# Mutational analysis of a minibinder against a DUF3024 protein

The target was the DUF3024 domain-containing protein from *Actinopolymorpha pittospori*.

Target sequence: MTINDALGAVEARLAARRDTSETYARKLKDRLDGLYETKVYELGDTWAVQVRYPQDRTTWLTIRCVMYDDKPHWEWSRWLRSIADGDDLEAVVVYLRRLFAGQLT

Starting binder sequence: NSKEEKERAEIKEALKQIKILKPLIEAEIDNLEKEKEKIMNADSPGLTPEEKIKRYAKLNQKSEHILANLRAISTALNDFEEILKEQLAA

All structures and binding effects described here came from computation rather than measurement.

## 1. Phenylalanine in place of His65

With the starting design as the template, the first mutant had phenylalanine in place of His65, a residue of binder helix 2 that rested against target Leu43. Predicted binding was essentially unchanged, and the template was kept. Phe65 contacted both Tyr41 and Leu43 of the target, suggesting that either ring could cover this patch adequately.

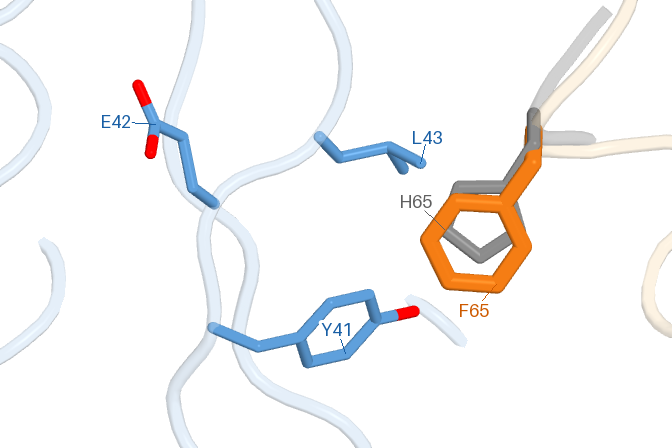
Phenylalanine in place of His65 near target Tyr41 and Leu43, with the old side chain gray, the new one orange and target residues blue. In every panel, a dashed line is a polar contact in that particular model; the discussion ignores those that don't recur across predictions.

## 2. Tyrosine in place of Glu64, phenylalanine in place of Thr75

Both mutations lay in helix 2. Binder Glu64 had hydrogen-bonded to target Tyr41 and Thr62 and contacted Leu43, while binder Thr75 only grazed target Arg17 and Asp45. The mutant was strongly disfavored by the calculation and was discarded. It could not be placed reliably on the target, so no contacts were available to explain the loss or assign it to either ring.

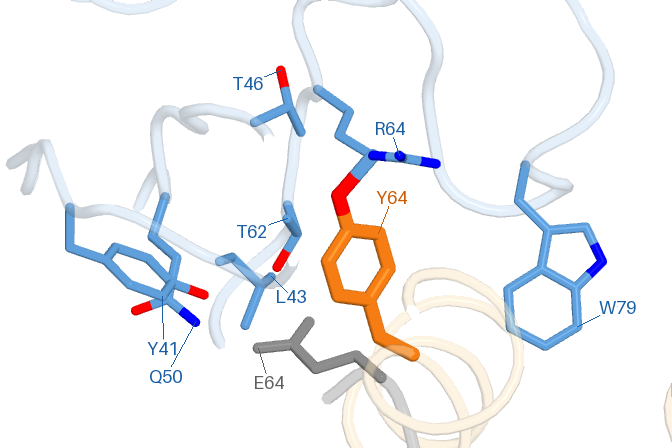
Tyrosine in place of Glu64, with target Tyr41, Leu43 and Thr62.

## 3. Tyrosine in place of Arg71

Arg71, on binder helix 2, had held its positive charge close to that of target Arg64. Tyrosine here was predicted to stabilize the complex, and the mutant became the template. Tyr71 lay against target Arg78, which binder Tyr56 no longer contacted, and binder Glu50 gained contacts with target Leu99, Gly102 and the Gln103 backbone. Relief of charge repulsion probably contributed, as did offering an aromatic ring to an arginine.

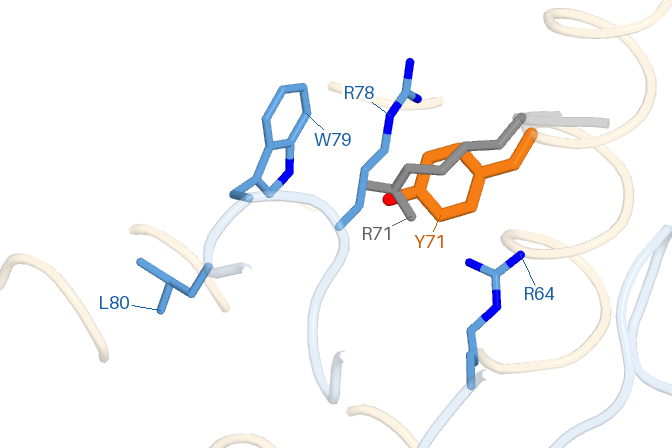
Tyrosine in place of Arg71, with target Arg64 and Arg78.

## 4. Aspartate in place of Glu50, asparagine in place of Ala57

In helix 2, binder Glu50 had contacted target Leu99, Gly102 and Leu104 and hydrogen-bonded to the backbone of Gln103 and Leu104. Binder Ala57 had touched target Leu61. The mutant was inferior by the score and was dropped. Asp50 lost the hydrogen bond to target Leu104, while Asn57 stayed against target Leu61. Either the missing bond or a polar amide beside a leucine could have been responsible.

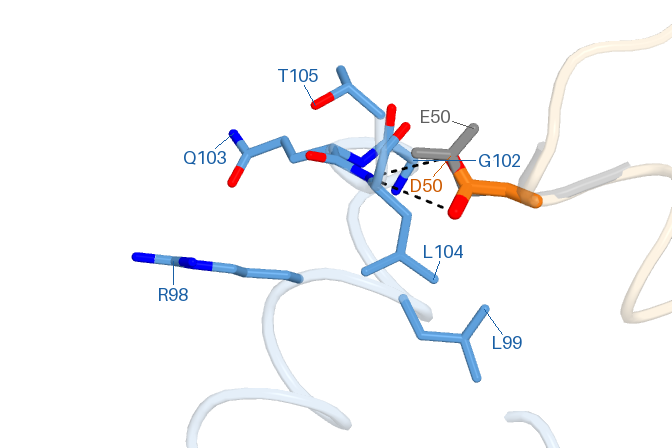
Aspartate in place of Glu50, with target Leu99, Gly102, Gln103 and Leu104.

## 5. Glutamine in place of both Lys58 and Glu64

Binder Lys58 had formed a salt bridge with target Asp56 and touched Thr59; binder Glu64 had engaged target Tyr41, Leu43 and Thr62. Removing both charges from helix 2 made little difference to predicted binding, and the template stood. Gln58 hydrogen-bonded to target Thr59, perhaps offsetting the lost salt bridge. Gln64 packed less closely but preserved the hydrogen bonds to target Tyr41 and Thr62.

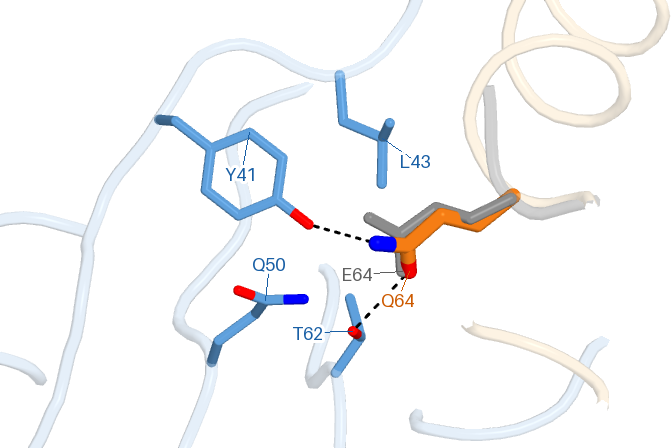
Glutamine in place of Glu64, with target Tyr41, Leu43 and Thr62.

## 6. Tryptophan in place of Asn69

Asn69 of binder helix 2 had made only glancing contact with target Gly44. The calculation neither favored nor disfavored tryptophan, which was not retained. Trp69 settled against target Gly44 while binder Ala72 lost its contact there, so the mutation apparently just exchanged one interaction for another.

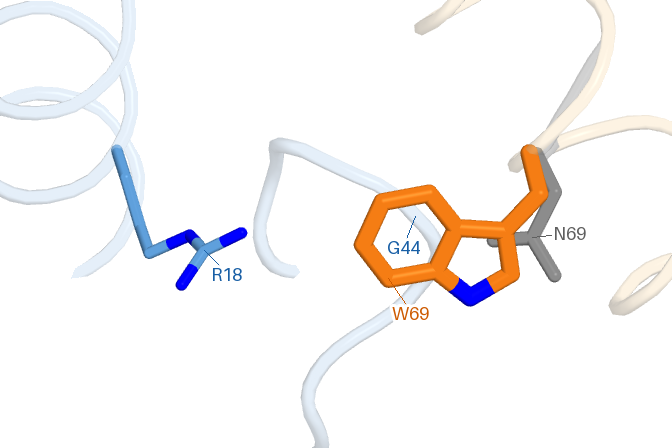
Tryptophan in place of Asn69, with target Arg18 and Gly44.

## 7. Glutamine in place of Glu64

This mutant isolated the glutamine mutation at binder Glu64, the hydrogen-bonding partner of target Tyr41 and Thr62. It was expected to bind about as well as the template, which was kept. Gln64 maintained those bonds and the contact with target Leu43. The target's hydroxyl groups thus appeared to accept a neutral amide as readily as a carboxylate.

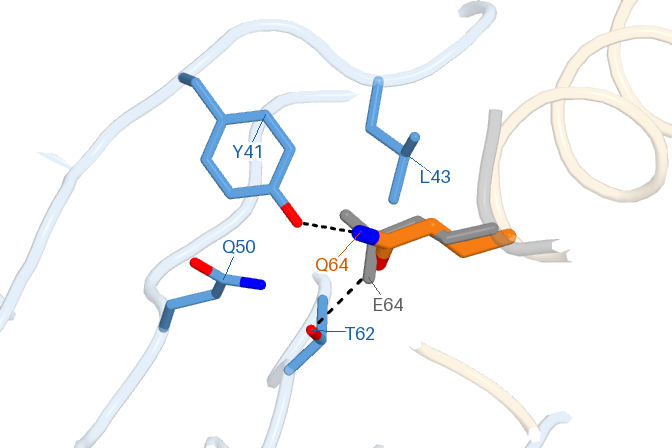
Glutamine in place of Glu64, with target Tyr41, Leu43, Gln50 and Thr62.

## 8. Serine in place of Glu50

Binder Glu50 had engaged the target's C-terminal segment, including the backbone of Gln103 and Leu104. The much smaller serine was roughly equivalent by the score and was not adopted. Ser50 hydrogen-bonded to the backbone of target Leu99 and Leu104, and binder Pro49 came against that same Leu104. Backbone hydrogen bonding seemed to matter more here than charge or length.

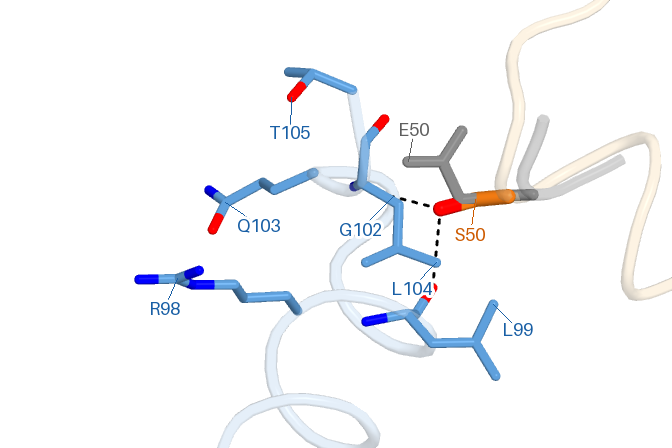
Serine in place of Glu50, with target Leu99, Gly102 and Leu104.

## 9. Threonine in place of Glu10

Glu10, on binder helix 1, had lain just within reach of target Ile3. Predicted binding stayed about level with threonine, leaving the template unchanged. Thr10 was similarly peripheral. Binder Phe80 gained contact with target Ile3, and binder Gln87 bonded to the backbone of target Thr2, but these additions apparently counted for little.

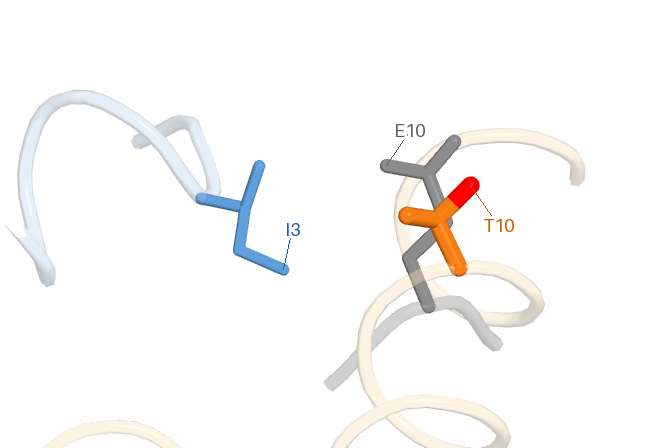
Threonine in place of Glu10, with target Ile3.

## 10. Arginine in place of Thr75

Thr75 of binder helix 2 had only brushed target Arg17 and Asp45. Arginine had no clear effect on the predicted stability of the complex and was not carried forward. Arg75 formed a salt bridge with target Asp45 but also approached target Arg17 and Arg64, so attraction and repulsion may have cancelled.

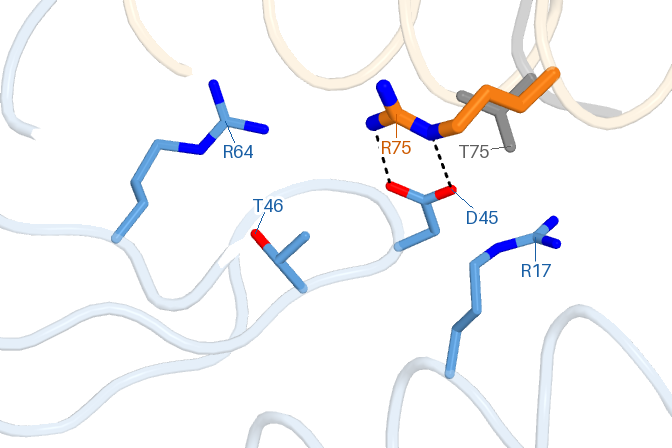
Arginine in place of Thr75, with target Arg17, Asp45 and Arg64.

## 11. Glutamine in place of Glu33, glutamate in place of Phe80

Binder Glu33, in helix 1, had skirted target Trp79, while binder Phe80, in helix 2, had covered target Ala6, Leu7 and Val10. Predicted binding was far weaker, and the mutant was discarded. Gln33 moved against target Trp79. Glu80 left the nonpolar patch for a salt bridge with target Arg13, which lost its pairing with binder Glu82. Uncovering the hydrophobic patch was the likeliest cause, although the mutations were not tested separately.

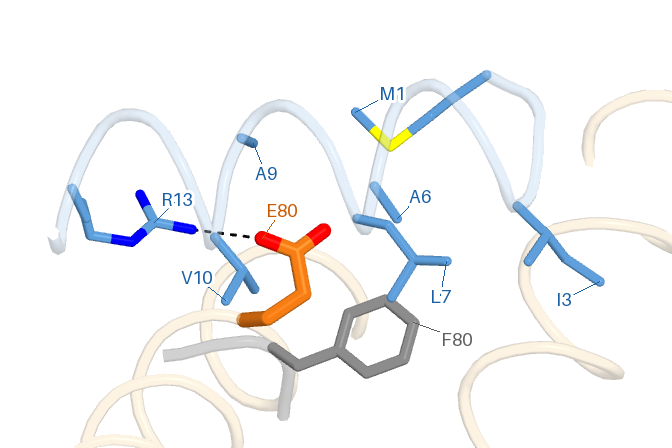
Glutamate in place of Phe80, with target Ala6, Leu7, Val10 and Arg13.

## 12. Phenylalanine in place of His65, leucine in place of Phe80

In this template, binder His65 contacted target Tyr41 and Leu43, and binder Phe80 contacted target Ala6, Leu7 and Val10. The calculation disfavored the pair, and the template was kept. Both new residues retained those partners, but binder Glu50 lost its contact with target Leu99 and its bonds to the target backbone. Because Phe65 alone had been neutral in the starting design, the smaller Leu80 was the more plausible cause, though its contacts showed no clear defect.

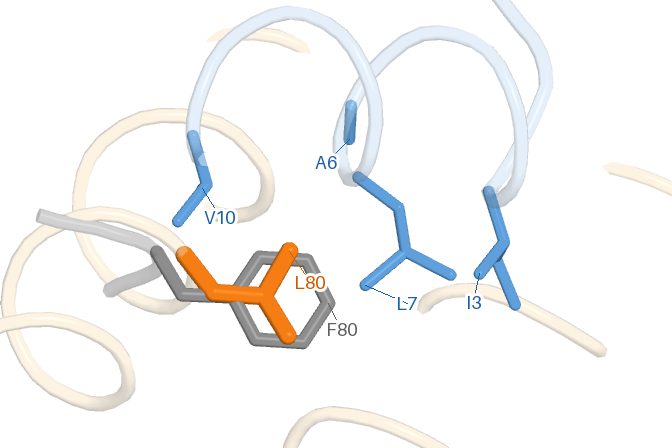
Leucine in place of Phe80, with target Ala6, Leu7 and Val10.

## 13. Methionine in place of Ala76

Ala76 of binder helix 2 had scarcely reached target Val10 and Leu14. The methionine mutant was comparable to the template by the score and did not replace it. Met76 made fuller contact with target Val10, suggesting that there was room for a longer nonpolar side chain but little to gain from one.

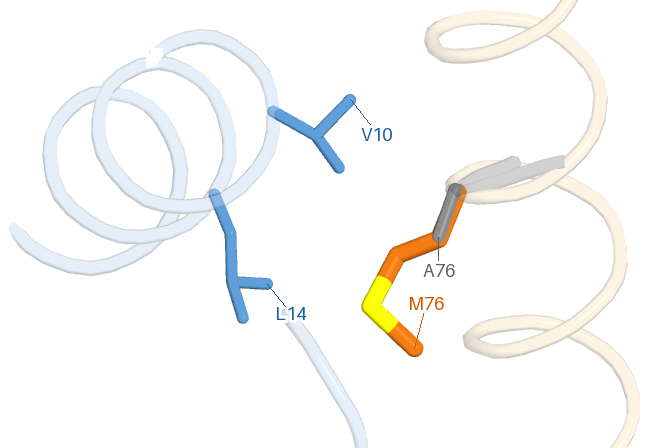
Methionine in place of Ala76, with target Val10 and Leu14.

## 14. Asparagine in place of Lys58

Binder Lys58 had paired with target Asp56 and lain along Thr59. The asparagine mutant was expected to be a weaker binder and was set aside. Asn58 hardly reached target Thr58 and Thr59, and binder Glu50 lost its bonds to the target backbone. Since the longer glutamine had been tolerated in mutant 5, insufficient reach was a better explanation than loss of charge alone.

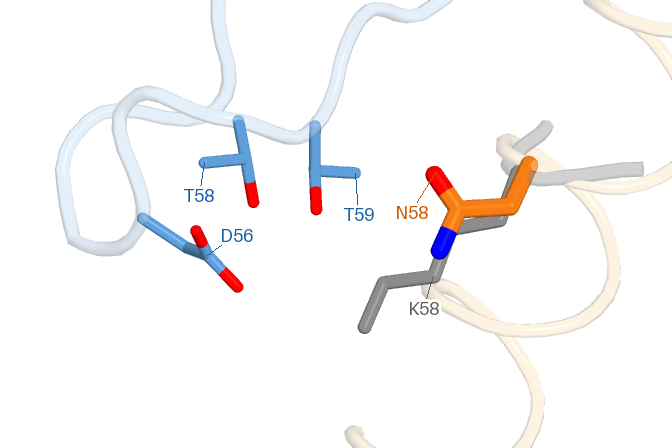
Asparagine in place of Lys58, with target Asp56, Thr58 and Thr59.

## 15. Glutamine in place of Glu7, aspartate in place of Glu10

In binder helix 1, Glu7 had made marginal contact with target Met1 and Thr2, as had binder Glu10 with target Ile3. Together the mutations were predicted to destabilize the complex, and neither was kept. The new side chains remained marginal, while binder Glu50, Ala57 and Gln61 lost interactions with target Leu104, Leu61 and Trp60, respectively. The local contacts did not explain the result.

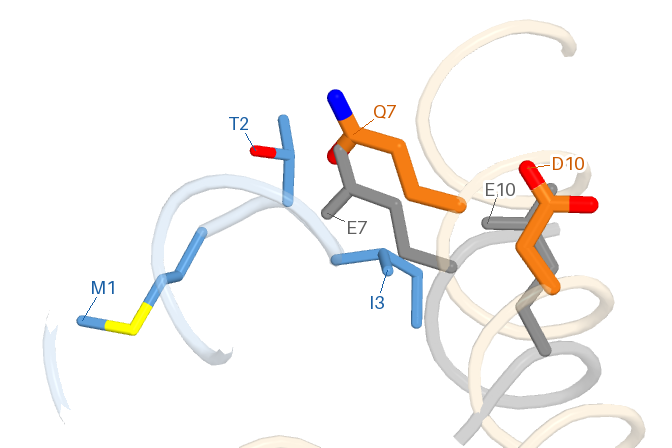
Glutamine in place of Glu7 and aspartate in place of Glu10, with target Met1, Thr2 and Ile3.

## 16. Valine in place of Glu10

Here a nonpolar residue replaced binder Glu10, which had sat at the fringe of target Ile3. Predicted binding was about the same, so the template remained. Val10 and Phe80 of the binder both closed against target Ile3, and binder Glu7 met target Thr2. As with threonine, extra contact at this edge seemed to add little.

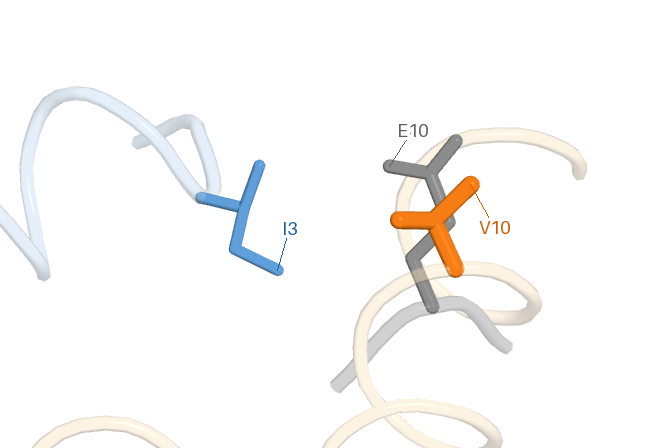
Valine in place of Glu10, with target Ile3.

## 17. Alanine in place of both Tyr56 and Gln87

On helix 2, binder Tyr56 had contacted target Trp76 and Ser77, and binder Gln87 had contacted target Met1. The mutant was superior by the score and became the template. Ala56 still touched target Trp76, and Ala87 still touched target Met1, which binder Ile83 now reached as well. Alanine's high helix propensity or a closer fit after trimming may have helped, but neither mutation could be credited individually.

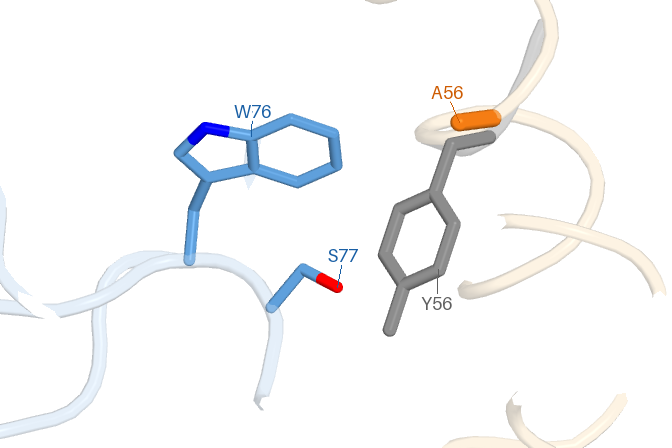
Alanine in place of Tyr56, with target Trp76 and Ser77.

## 18. Asparagine in place of Ala57, aspartate in place of Glu82

Binder Ala57 had lightly touched target Thr59, Trp60 and Leu61, and binder Glu82, farther along helix 2, had formed a salt bridge with target Arg13. Predicted binding was weaker, and the mutant was dropped. Asn57 hydrogen-bonded to target Tyr53 and lay against Leu61 and Trp76, whereas the shorter Asp82 had no persistent partner. The lost salt bridge may have mattered, as may an amide among nonpolar groups, a feature shared with mutant 4.

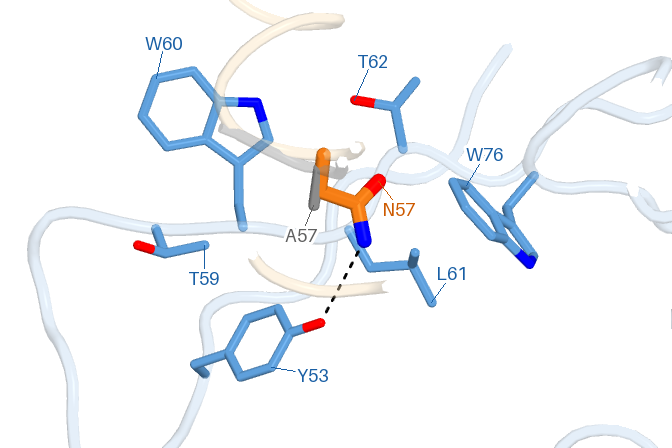
Asparagine in place of Ala57, with target Tyr53, Leu61 and Trp76.

## 19. Isoleucine in place of Lys54, glutamine in place of Glu64

Lys54 of binder helix 2 had lain against target Tyr53 and Thr59 and formed a salt bridge with Asp56. Binder Glu64 had engaged target Tyr41, Leu43 and Thr62. The mutant was disfavored by the calculation and was not adopted. Ile54 kept its neighbors but lacked the salt bridge, Gln64 kept only its hydrogen bonds, and binder Glu50 lost contacts. Gln64 alone had been neutral in the previous template, which pointed tentatively to the loss of Lys54.

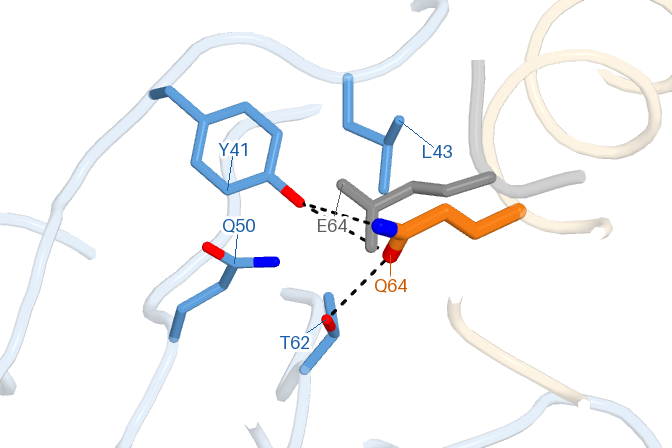
Glutamine in place of Glu64, with target Tyr41, Leu43 and Thr62.

## Final design and target preferences

The best design was mutant 17, with alanine in place of Tyr56, tyrosine in place of Arg71 and alanine in place of Gln87. It was far superior to the starting design by the score, and its interface was predicted with confidence.

Final binder sequence: NSKEEKERAEIKEALKQIKILKPLIEAEIDNLEKEKEKIMNADSPGLTPEEKIKRAAKLNQKSEHILANLYAISTALNDFEEILKEALAA

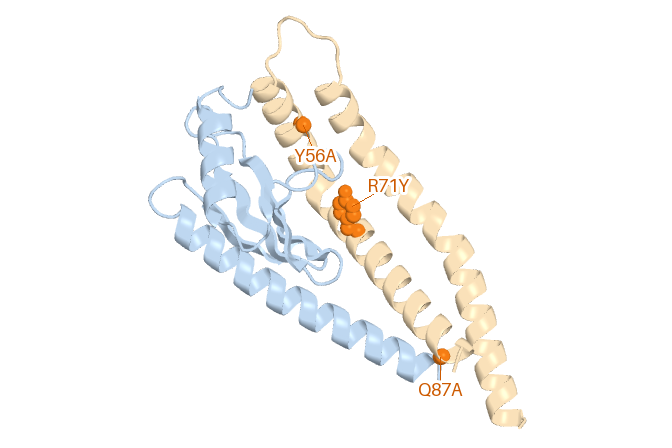
The final complex, with the target pale blue, the binder pale orange and side chains that differ from the start shown as orange spheres.

The predictions favored an interface carried by binder helix 2, with helix 1 adding contacts to target Arg78, Trp79 and Leu80. At one end, large hydrophobic side chains at binder positions 80 and 83 covered the target helix around Ala6 and Val10, while binder Asp79 and Glu82 paired with target Arg13. In the middle, glutamate or glutamine at binder position 64 satisfied target Tyr41 and Thr62, and tyrosine at binder position 71 suited the arginine-rich surface. At the other end, the favored binder had a backbone hydrogen-bonding partner at position 50, lysine at 54, alanines at 56 and 57, and a long polar side chain at 58.

The calculations argued against a positive charge at binder position 71 and a short amide at 58. On the less certain evidence of paired mutations, they also disfavored a charged or smaller residue at 80, isoleucine at 54, asparagine at 57, aspartate at 50 or 82, and aromatic rings at 64 and 75 together. Added contact at binder positions 10, 69 and 76 brought no clear predicted benefit.